Nanobody design against a DUF1799 domain-containing protein

The target is a DUF1799 domain-containing protein from Ascidiaceihabitans: MIVWAEHIPAFHAFLAVCGQWRAFEVDGRIVPIALDYTAARAGLKLAGIKIKPKVWADLQTIELAALKAMREKLK

The starting binder is this nanobody, numbered sequentially rather than by an antibody scheme: QVQLVESGGGPVEAGGSLRLSCAASGRTDSIKAMAWFRQAPGKEREFLSVLLWEYNIISIADSVKGRFTMSRDPAKITVYLQMNGLKPEDTAVYYCAAFLSPNYYGAVLPERYDDWGQGTQVTVSS

Folding the sequences together gives this model.
């Protein structure tokens, strides 16, 4: 996925929180499901990043792209 | 301890194109992101683009949007910068850098990058 200028605020928010995944362990493999939004909100607050509704929607688009890439690696 | 080798720079006429390559070697499985920066004489190092390796997400600086694109060869731990519509103001040393931190925050900032290539000169003549 390529992040364009209109998605830059969401990309910066993603960088701050992209270590906070909800995941299941299946047969010794970690399978990510979604960002942990509670942990992500805490990370955004500590980083001083304020998120408007459009930026939040763009962040979820980035989240889905990241999940797709991580799941492809598990194949 | 990632070694980076840039190639593909050189002289080019205004309006022309170049494709830069950056090949990583060493502890490449530690790489979280790879990025392109440039530094013109007398100026600060400028962020151009970053690729988040495990997520396959690319961000491109607004100043070069529409002219520069970034890509990778996942089999070789290599990234590319395709530069089109080159202008004299694009004249700079172009650097590849590797981000090894487990935390991506600040992956657009040059001070957060652990390993750097030696740079490749791009000179755009009018």
């Amino acid at each position: 996925m390529i992040v364009w200028a209109e998605h830059i605020p969401a990309f910066h928010a993603f960088l701050a929180v992209c270590g906070q995944w909800r995941a299941f362990e299946v047969d010794g493999r970690i399978v990510p499901i979604a960002l942990d939004y509670t942990a992500a909100r805490a990370g955004l607050k500590l980083a001083g990043i304020k998120i408007k509704p459009k930026v939040w929607a763009d962040l979820q688009t980035i989240e889905l792209a990241a999940l797709k890439a991580m799941r492809e690696k598990l194949k | 301890q990632v070694q980076l080798v840039e190639s593909g720079g050189g002289p080019v006429e205004a309006g022309g194109s170049l494709r830069l390559s950056c090949a990583a070697s060493g502890r490449t499985d530690s790489i979280k992101a790879m990025a392109w920066f440039r530094q013109a004489p007398g100026k600060e190092r400028e962020f151009l683009s970053v690729l988040l390796w495990e997520y396959n997400i690319i961000s491109i600086a607004d100043s070069v949007k529409g002219r520069f694109t970034m890509s990778r060869d996942p089999a070789k731990i290599t990234v590319y910068l395709q530069m089109n519509g080159l202008k004299p103001e694009d004249t700079a040393v172009y650097y590849c850098a590797a981000f090894l931190s487990p935390n991506y925050y600040g992956a657009v900032l040059p001070e957060r990058y652990d390993d750097w290539g030696q740079g490749t000169q791009v000179t755009v003549s009018s």

All structures and binding outcomes here are computed predictions, not measurements.

Mutant 1. The binder is altered by Y55F and N56W, both in CDR2. Its predicted grip on the target is thereby tightened. Phe55 keeps the tyrosine's packing against target Phe14, Cys18, Trp21, Ala66 and Met70, but gives up hydrogen bonds to Trp21 and the Cys18 backbone. Trp56 lies against target Met1, where Asn56 made a backbone hydrogen bond. Nonpolar contact seems to suit this region, though neither swap can be credited alone. This mutant becomes the baseline, the design on which further swaps are made.

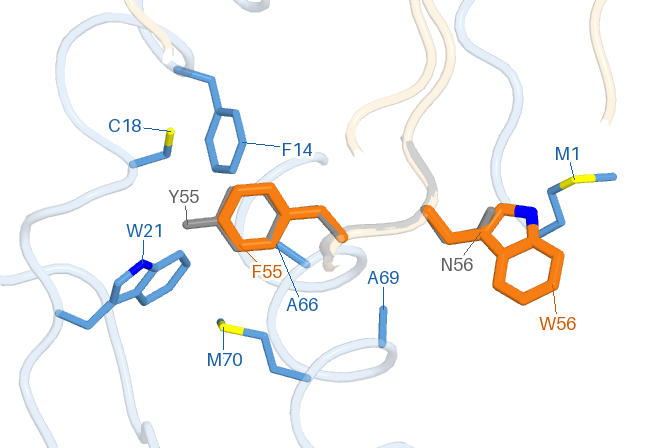
Y55F and N56W near target Met1, Phe14, Cys18 and Trp21, with old side chains gray, new ones orange and target residues blue. Throughout, dashed lines are the polar contacts of just the one model drawn; a bond that most other predictions lack is treated as absent in the text.

Mutant 2. When Y104F and Y105S are introduced into CDR3, the modelled complex is far weaker. In the baseline, Tyr104 rests on target Leu15 and Cys18, while Tyr105 touches Ala16 and forms a backbone hydrogen bond with Leu15. The mutant has no reliable placement on the target, so the roles of the lost hydroxyl and the lost ring cannot be separated. The baseline stays.

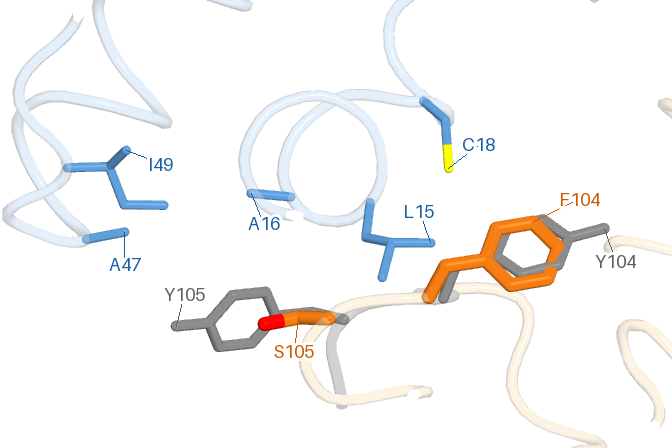
Y104F and Y105S with target Leu15, Ala16, Cys18, Ala47 and Ile49.

Mutant 3. There is reason to expect that E54Y, F55I, I57N and I58N make binding much weaker. Binder Glu54 and Ile58 only graze the target in the baseline, but Phe55 and Ile57 both cover target Phe14 and Ala66, and Ile57 also reaches Phe11. Removing the ring and putting a polar amide on this greasy surface plausibly undermines the interface, although no trustworthy complex emerges to show it. The swaps are dropped.

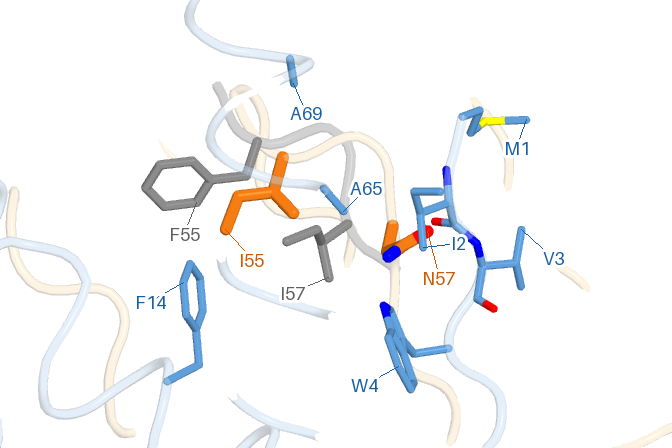
F55I and I57N, overlaid on the baseline pose, near target Met1, Val3, Phe14, Ala65 and Ala69.

Mutant 4. The binder receives W56T, I58V, Y104I and Y105M. Its computed grip is greatly loosened. The swaps remove the binder's indole from target Met1 and its tyrosines from Leu15, Ala16 and Cys18, and trim the lightly engaged Ile58. With both loops changed and the binding mode uncertain, no single cause stands out. The baseline holds.

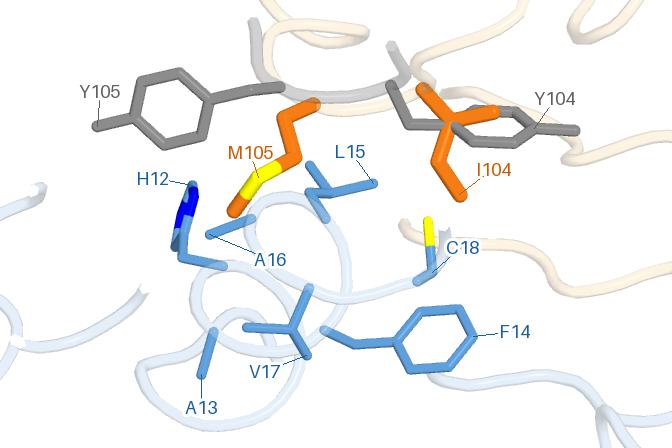
Y104I and Y105M, overlaid on the baseline pose, beside target Leu15, Ala16 and Cys18.

Mutant 5. With E54M and Y104F introduced, the predicted complex is much weaker. Met54 settles against target Met70, which Glu54 only brushed, and Phe104 meets target Leu15 and Cys18 just as the tyrosine did. These contacts do not explain the loss. Neither swap is kept.

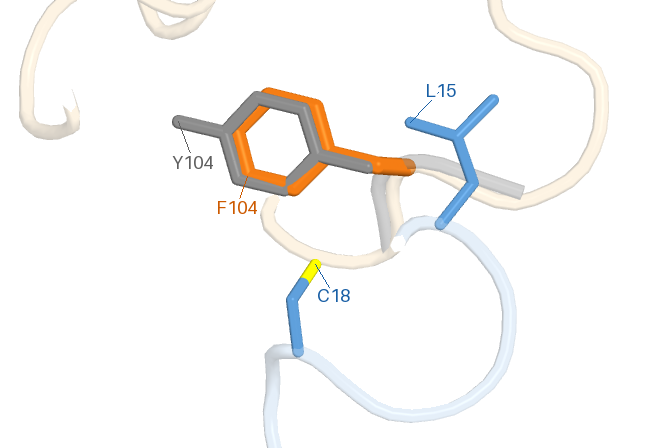
Y104F beside target Leu15 and Cys18.

Mutant 6. F55Y and Y104F together are expected to make binding far weaker. Tyr55 recovers its hydrogen bonds to target Trp21 and the Cys18 backbone, and Phe104 keeps the same partners, so again the contacts offer no explanation. Y104F is shared with mutants 2 and 5, which suggests that the hydroxyl of binder Tyr104 matters, though the swap is not tested alone. The baseline is unchanged.

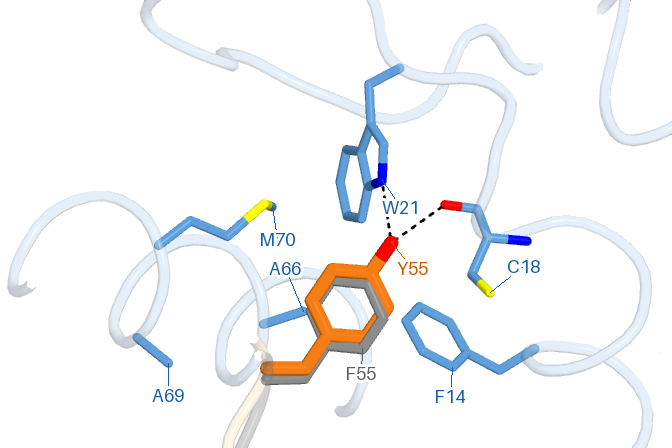
F55Y among target Phe14, Cys18, Trp21, Ala66 and Met70.

Mutant 7. The binder is altered by I58S in CDR2 and N103A in CDR3. Its modelled grip is loosened. Ser58 forms a backbone hydrogen bond with target Val3, where Ile58 only skimmed the N-terminal strand, and Ala103 loses the asparagine's faint contact with target Leu15. Binder Trp56 newly touches target Ala69 and Lys73. Added contacts evidently need not mean a better design, and the swaps are set aside.

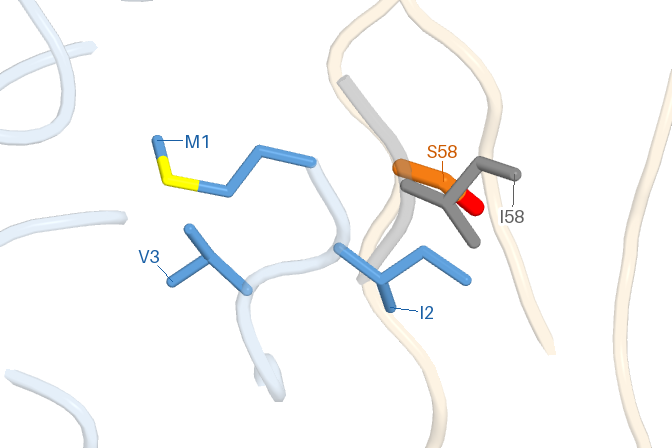
I58S alongside target Met1, Ile2 and Val3.

Mutant 8. When N103M, Y104R, Y105F and A107V are introduced, the computed complex is far weaker. All four CDR3 positions lie at target Leu15 in the baseline, Asn103 and Ala107 only marginally. A charged arginine may fit poorly against nonpolar Leu15 and Cys18, but that is conjecture, since the mutant finds no dependable pose. The baseline stays.

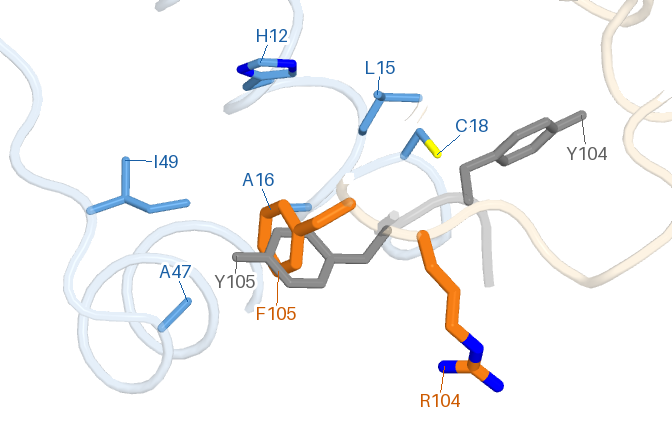
Y104R and Y105F near target His12, Leu15, Ala16 and Cys18.

Mutant 9. There is reason to expect that E54L, S59M, Y105S and V108L make binding stronger. In CDR2, Leu54 packs against target Met70, and Met59 reaches Val3 and Ile8 as well as the Phe11 that serine touched. In CDR3, Leu108 sits on target Leu15, which valine only grazed, while Ser105 loses the backbone hydrogen bond and retains little contact. The added hydrophobic packing probably outweighs that loss, and binder Tyr105 is dispensable in this setting. This mutant is the new baseline.

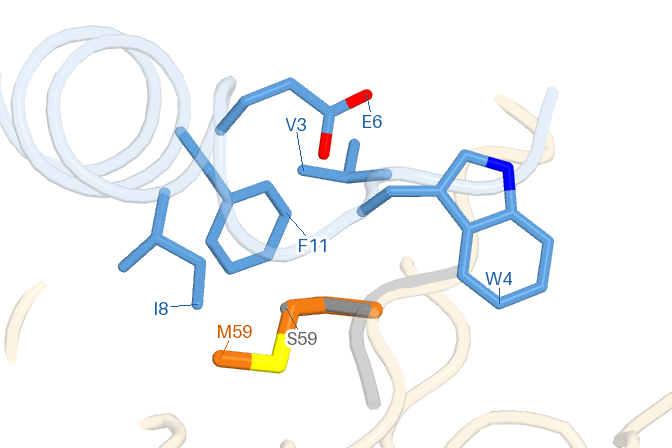
S59M with target Val3, Trp4, Ile8 and Phe11.

Mutant 10. The binder takes I57L and M59S, and its predicted grip is loosened. Leu57 keeps target Phe14 but trades Phe11 and Ala66 for Met1 and Ile62. Ser59 touches Phe11 but falls short of Val3 and Ile8. Binder Leu108 gains target His12, apparently without making up the difference. Either the altered branching at 57 or the shorter reach at 59 could be responsible. Both swaps are discarded.

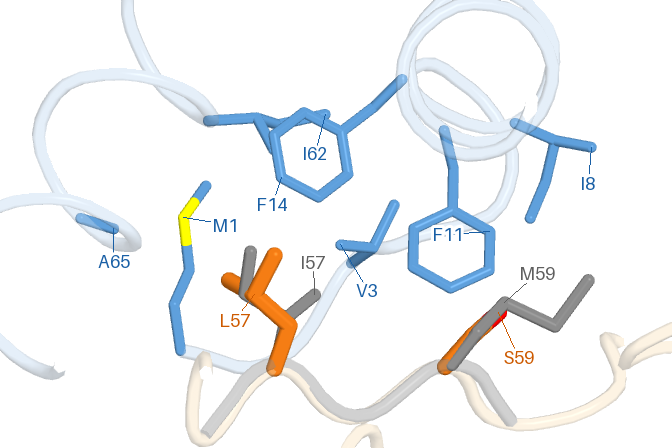
I57L and M59S near target Met1, Val3, Ile8, Phe11, Phe14 and Ile62.

Mutant 11. When Y104V and L108V are introduced, the modelled complex is weaker. Val104 holds target Leu15 but no longer reaches Cys18, and Val108 contacts His12 in place of Leu15. The shorter side chains likely leave this end of the target helix less well covered. The baseline holds.

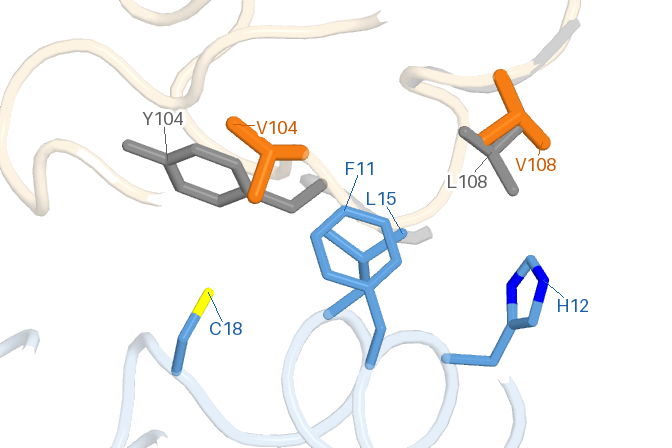
Y104V and L108V near target Phe11, His12, Leu15 and Cys18.

Mutant 12. L54Y and Y104F are expected to make binding weaker. Tyr54 lies against target Lys73 instead of Met70. Phe104 keeps target Leu15 and Cys18, but binder Leu108 loses its packing on Leu15. The lost leucine contacts may contribute, and Y104F again accompanies a decline. Neither swap is carried forward.

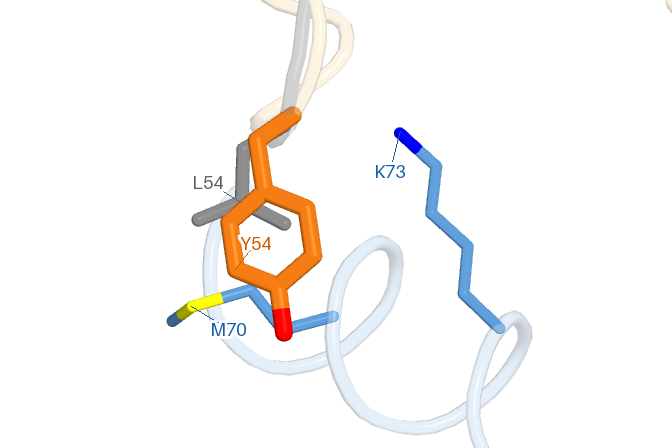
L54Y beside target Met70 and Lys73.

Mutant 13. The binder is altered by F55D and L108N. Its computed grip is severely loosened. Aspartate replaces the ring nestled among target Phe14, Cys18, Trp21, Ala66 and Met70, and asparagine replaces the leucine on target Leu15. No credible complex is found. Burying a charge and an amide against nonpolar surfaces would cost them their water, a likely reason. The baseline stays.

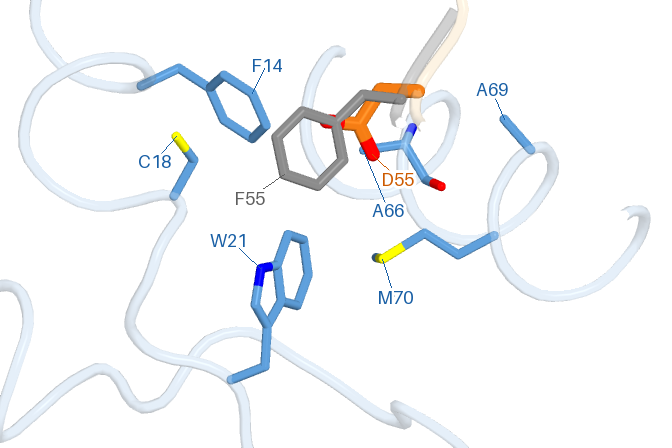
F55D, overlaid on the baseline pose, among target Phe14, Cys18, Trp21, Ala66 and Met70.

Mutant 14. When M59L and S105L are introduced, the predicted complex is tighter. Leu59 keeps methionine's contacts with target Val3, Ile8 and Phe11, using a less flexible side chain. Leu105 packs against target Leu15 and Ala16, which serine scarcely reached. The visible gain is at 105, although either swap may contribute. This mutant becomes the baseline.

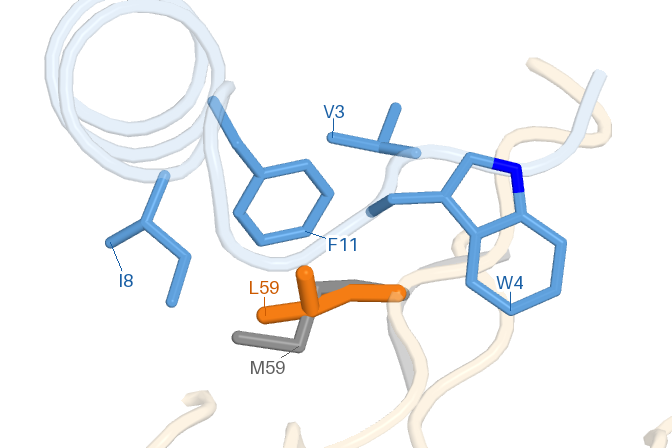
M59L against target Val3, Trp4, Ile8 and Phe11.

Mutant 15. There is reason to expect that L59Y and L108Y make binding weaker. Tyr59 adds target Trp4 to the leucine's partners, while Tyr108 leaves Leu15 for His12. Binder Ile57 also loses target Phe14 and Ala66 and picks up Met1. The bulkier rings may displace packing that already fits well. The swaps are dropped.

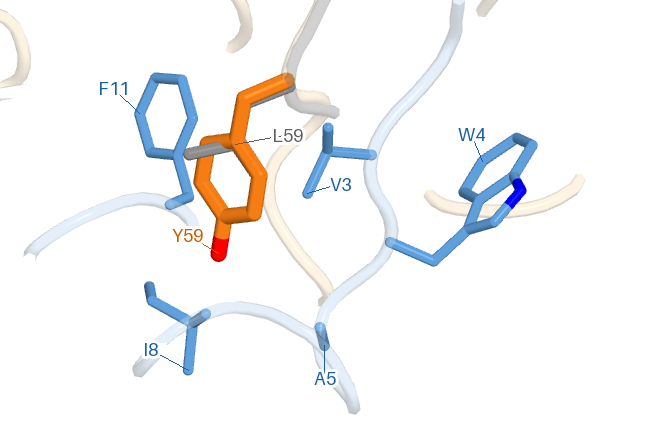
L59Y with target Val3, Trp4, Ala5, Ile8 and Phe11.

Mutant 16. The binder receives L54Q, F55Y, L59S and L108V. Its modelled grip is greatly loosened. Gln54 only brushes target Met70 and Ala69, Ser59 keeps just Phe11, and Val108 leaves Leu15 and grazes Phe11. Binder Leu105 loses target Leu15 too, framework Ile60 loses its backbone hydrogen bond to target Val3, and framework Asp62 comes off target Ala5. Tyr55 regains its hydrogen bonds to target Cys18 and Trp21, but these seem unable to offset such widespread losses. The baseline holds.

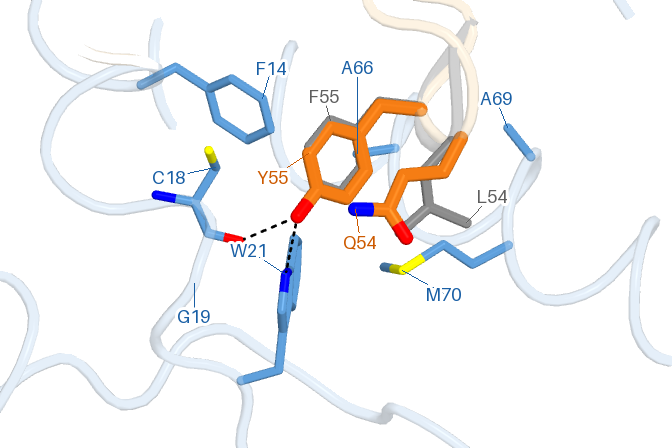
L54Q and F55Y near target Phe14, Cys18, Trp21, Ala69 and Met70.

Mutant 17. When V50L, I58V, Y104M and L105N are introduced, the computed complex is weaker. Leu50 still touches target Phe11, and Met104 still meets Leu15 and Cys18. Val58 preserves the packing on target Ile2 and the backbone hydrogen bonds to Met1 and Val3 that Ile58 makes in this baseline. Asn105 stays on target Ala16 and hydrogen-bonds to its backbone but loses Leu15, and binder Ile57 loses target Ile62. Thinner hydrophobic packing or the missing Tyr104 may be the cause. The baseline stays.

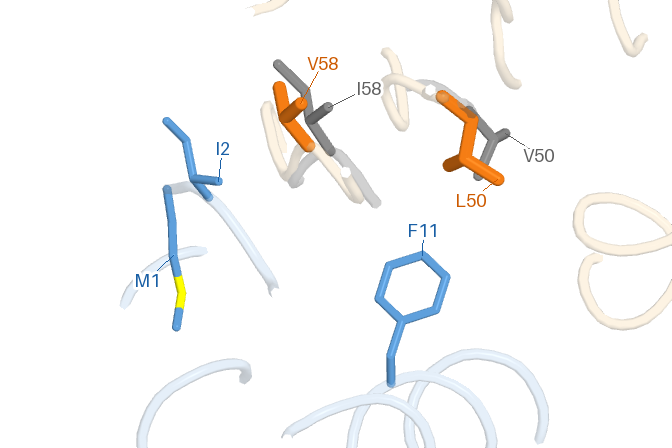
V50L and I58V near target Met1, Ile2 and Phe11.

The best design is mutant 14, which differs from the start by E54L, Y55F, N56W, S59L, Y105L and V108L. It is predicted to bind far better than the starting nanobody, with moderate confidence in the modelled interface.

Its sequence is: QVQLVESGGGPVEAGGSLRLSCAASGRTDSIKAMAWFRQAPGKEREFLSVLLWLFWIILIADSVKGRFTMSRDPAKITVYLQMNGLKPEDTAVYYCAAFLSPNYLGALLPERYDDWGQGTQVTVSS

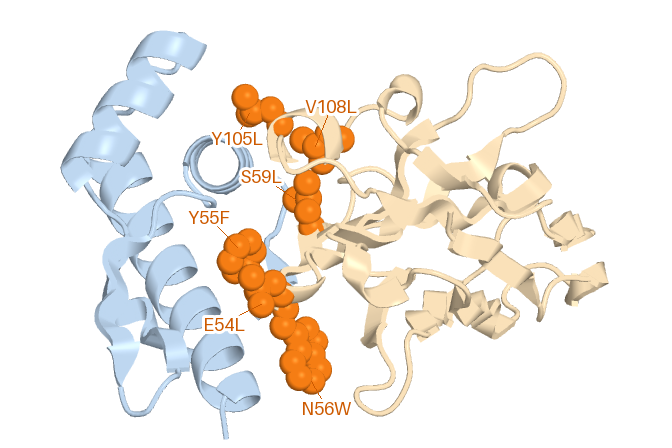
The final complex, with the target pale blue, the binder pale orange and side chains that differ from the start as orange spheres.

The predictions favor a binder that covers this target's hydrophobic helical surface, mainly with CDR2. Binder Phe55 supplies a ring among target Phe14, Cys18, Trp21, Ala66 and Met70, supported by Val50 and Leu52 on target Phe11 and by Ile57 across Phe11, Phe14, Ile62 and Ala66. Leucine suits binder position 54, on target Met70, and position 59, on target Val3, Ile8 and Phe11. Binder Trp56, Ile58 and Ile60 pair through their backbones with the target's N-terminal strand, and framework Lys65 forms a salt bridge with target Glu6.

In CDR3, the predictions favor leucines at 105 and 108 around target Leu15, and tyrosine at 104. Every mutant lacking Tyr104 fares worse, even with phenylalanine, though each also carries other swaps. They disfavor charged or polar replacements for binder Phe55 and Ile57, shortening the leucines at 59 and 108 or enlarging them to tyrosine, and giving up nonpolar packing for extra hydrogen bonds. Since every mutant combines swaps, these preferences are inferences about combinations rather than proof for any one residue.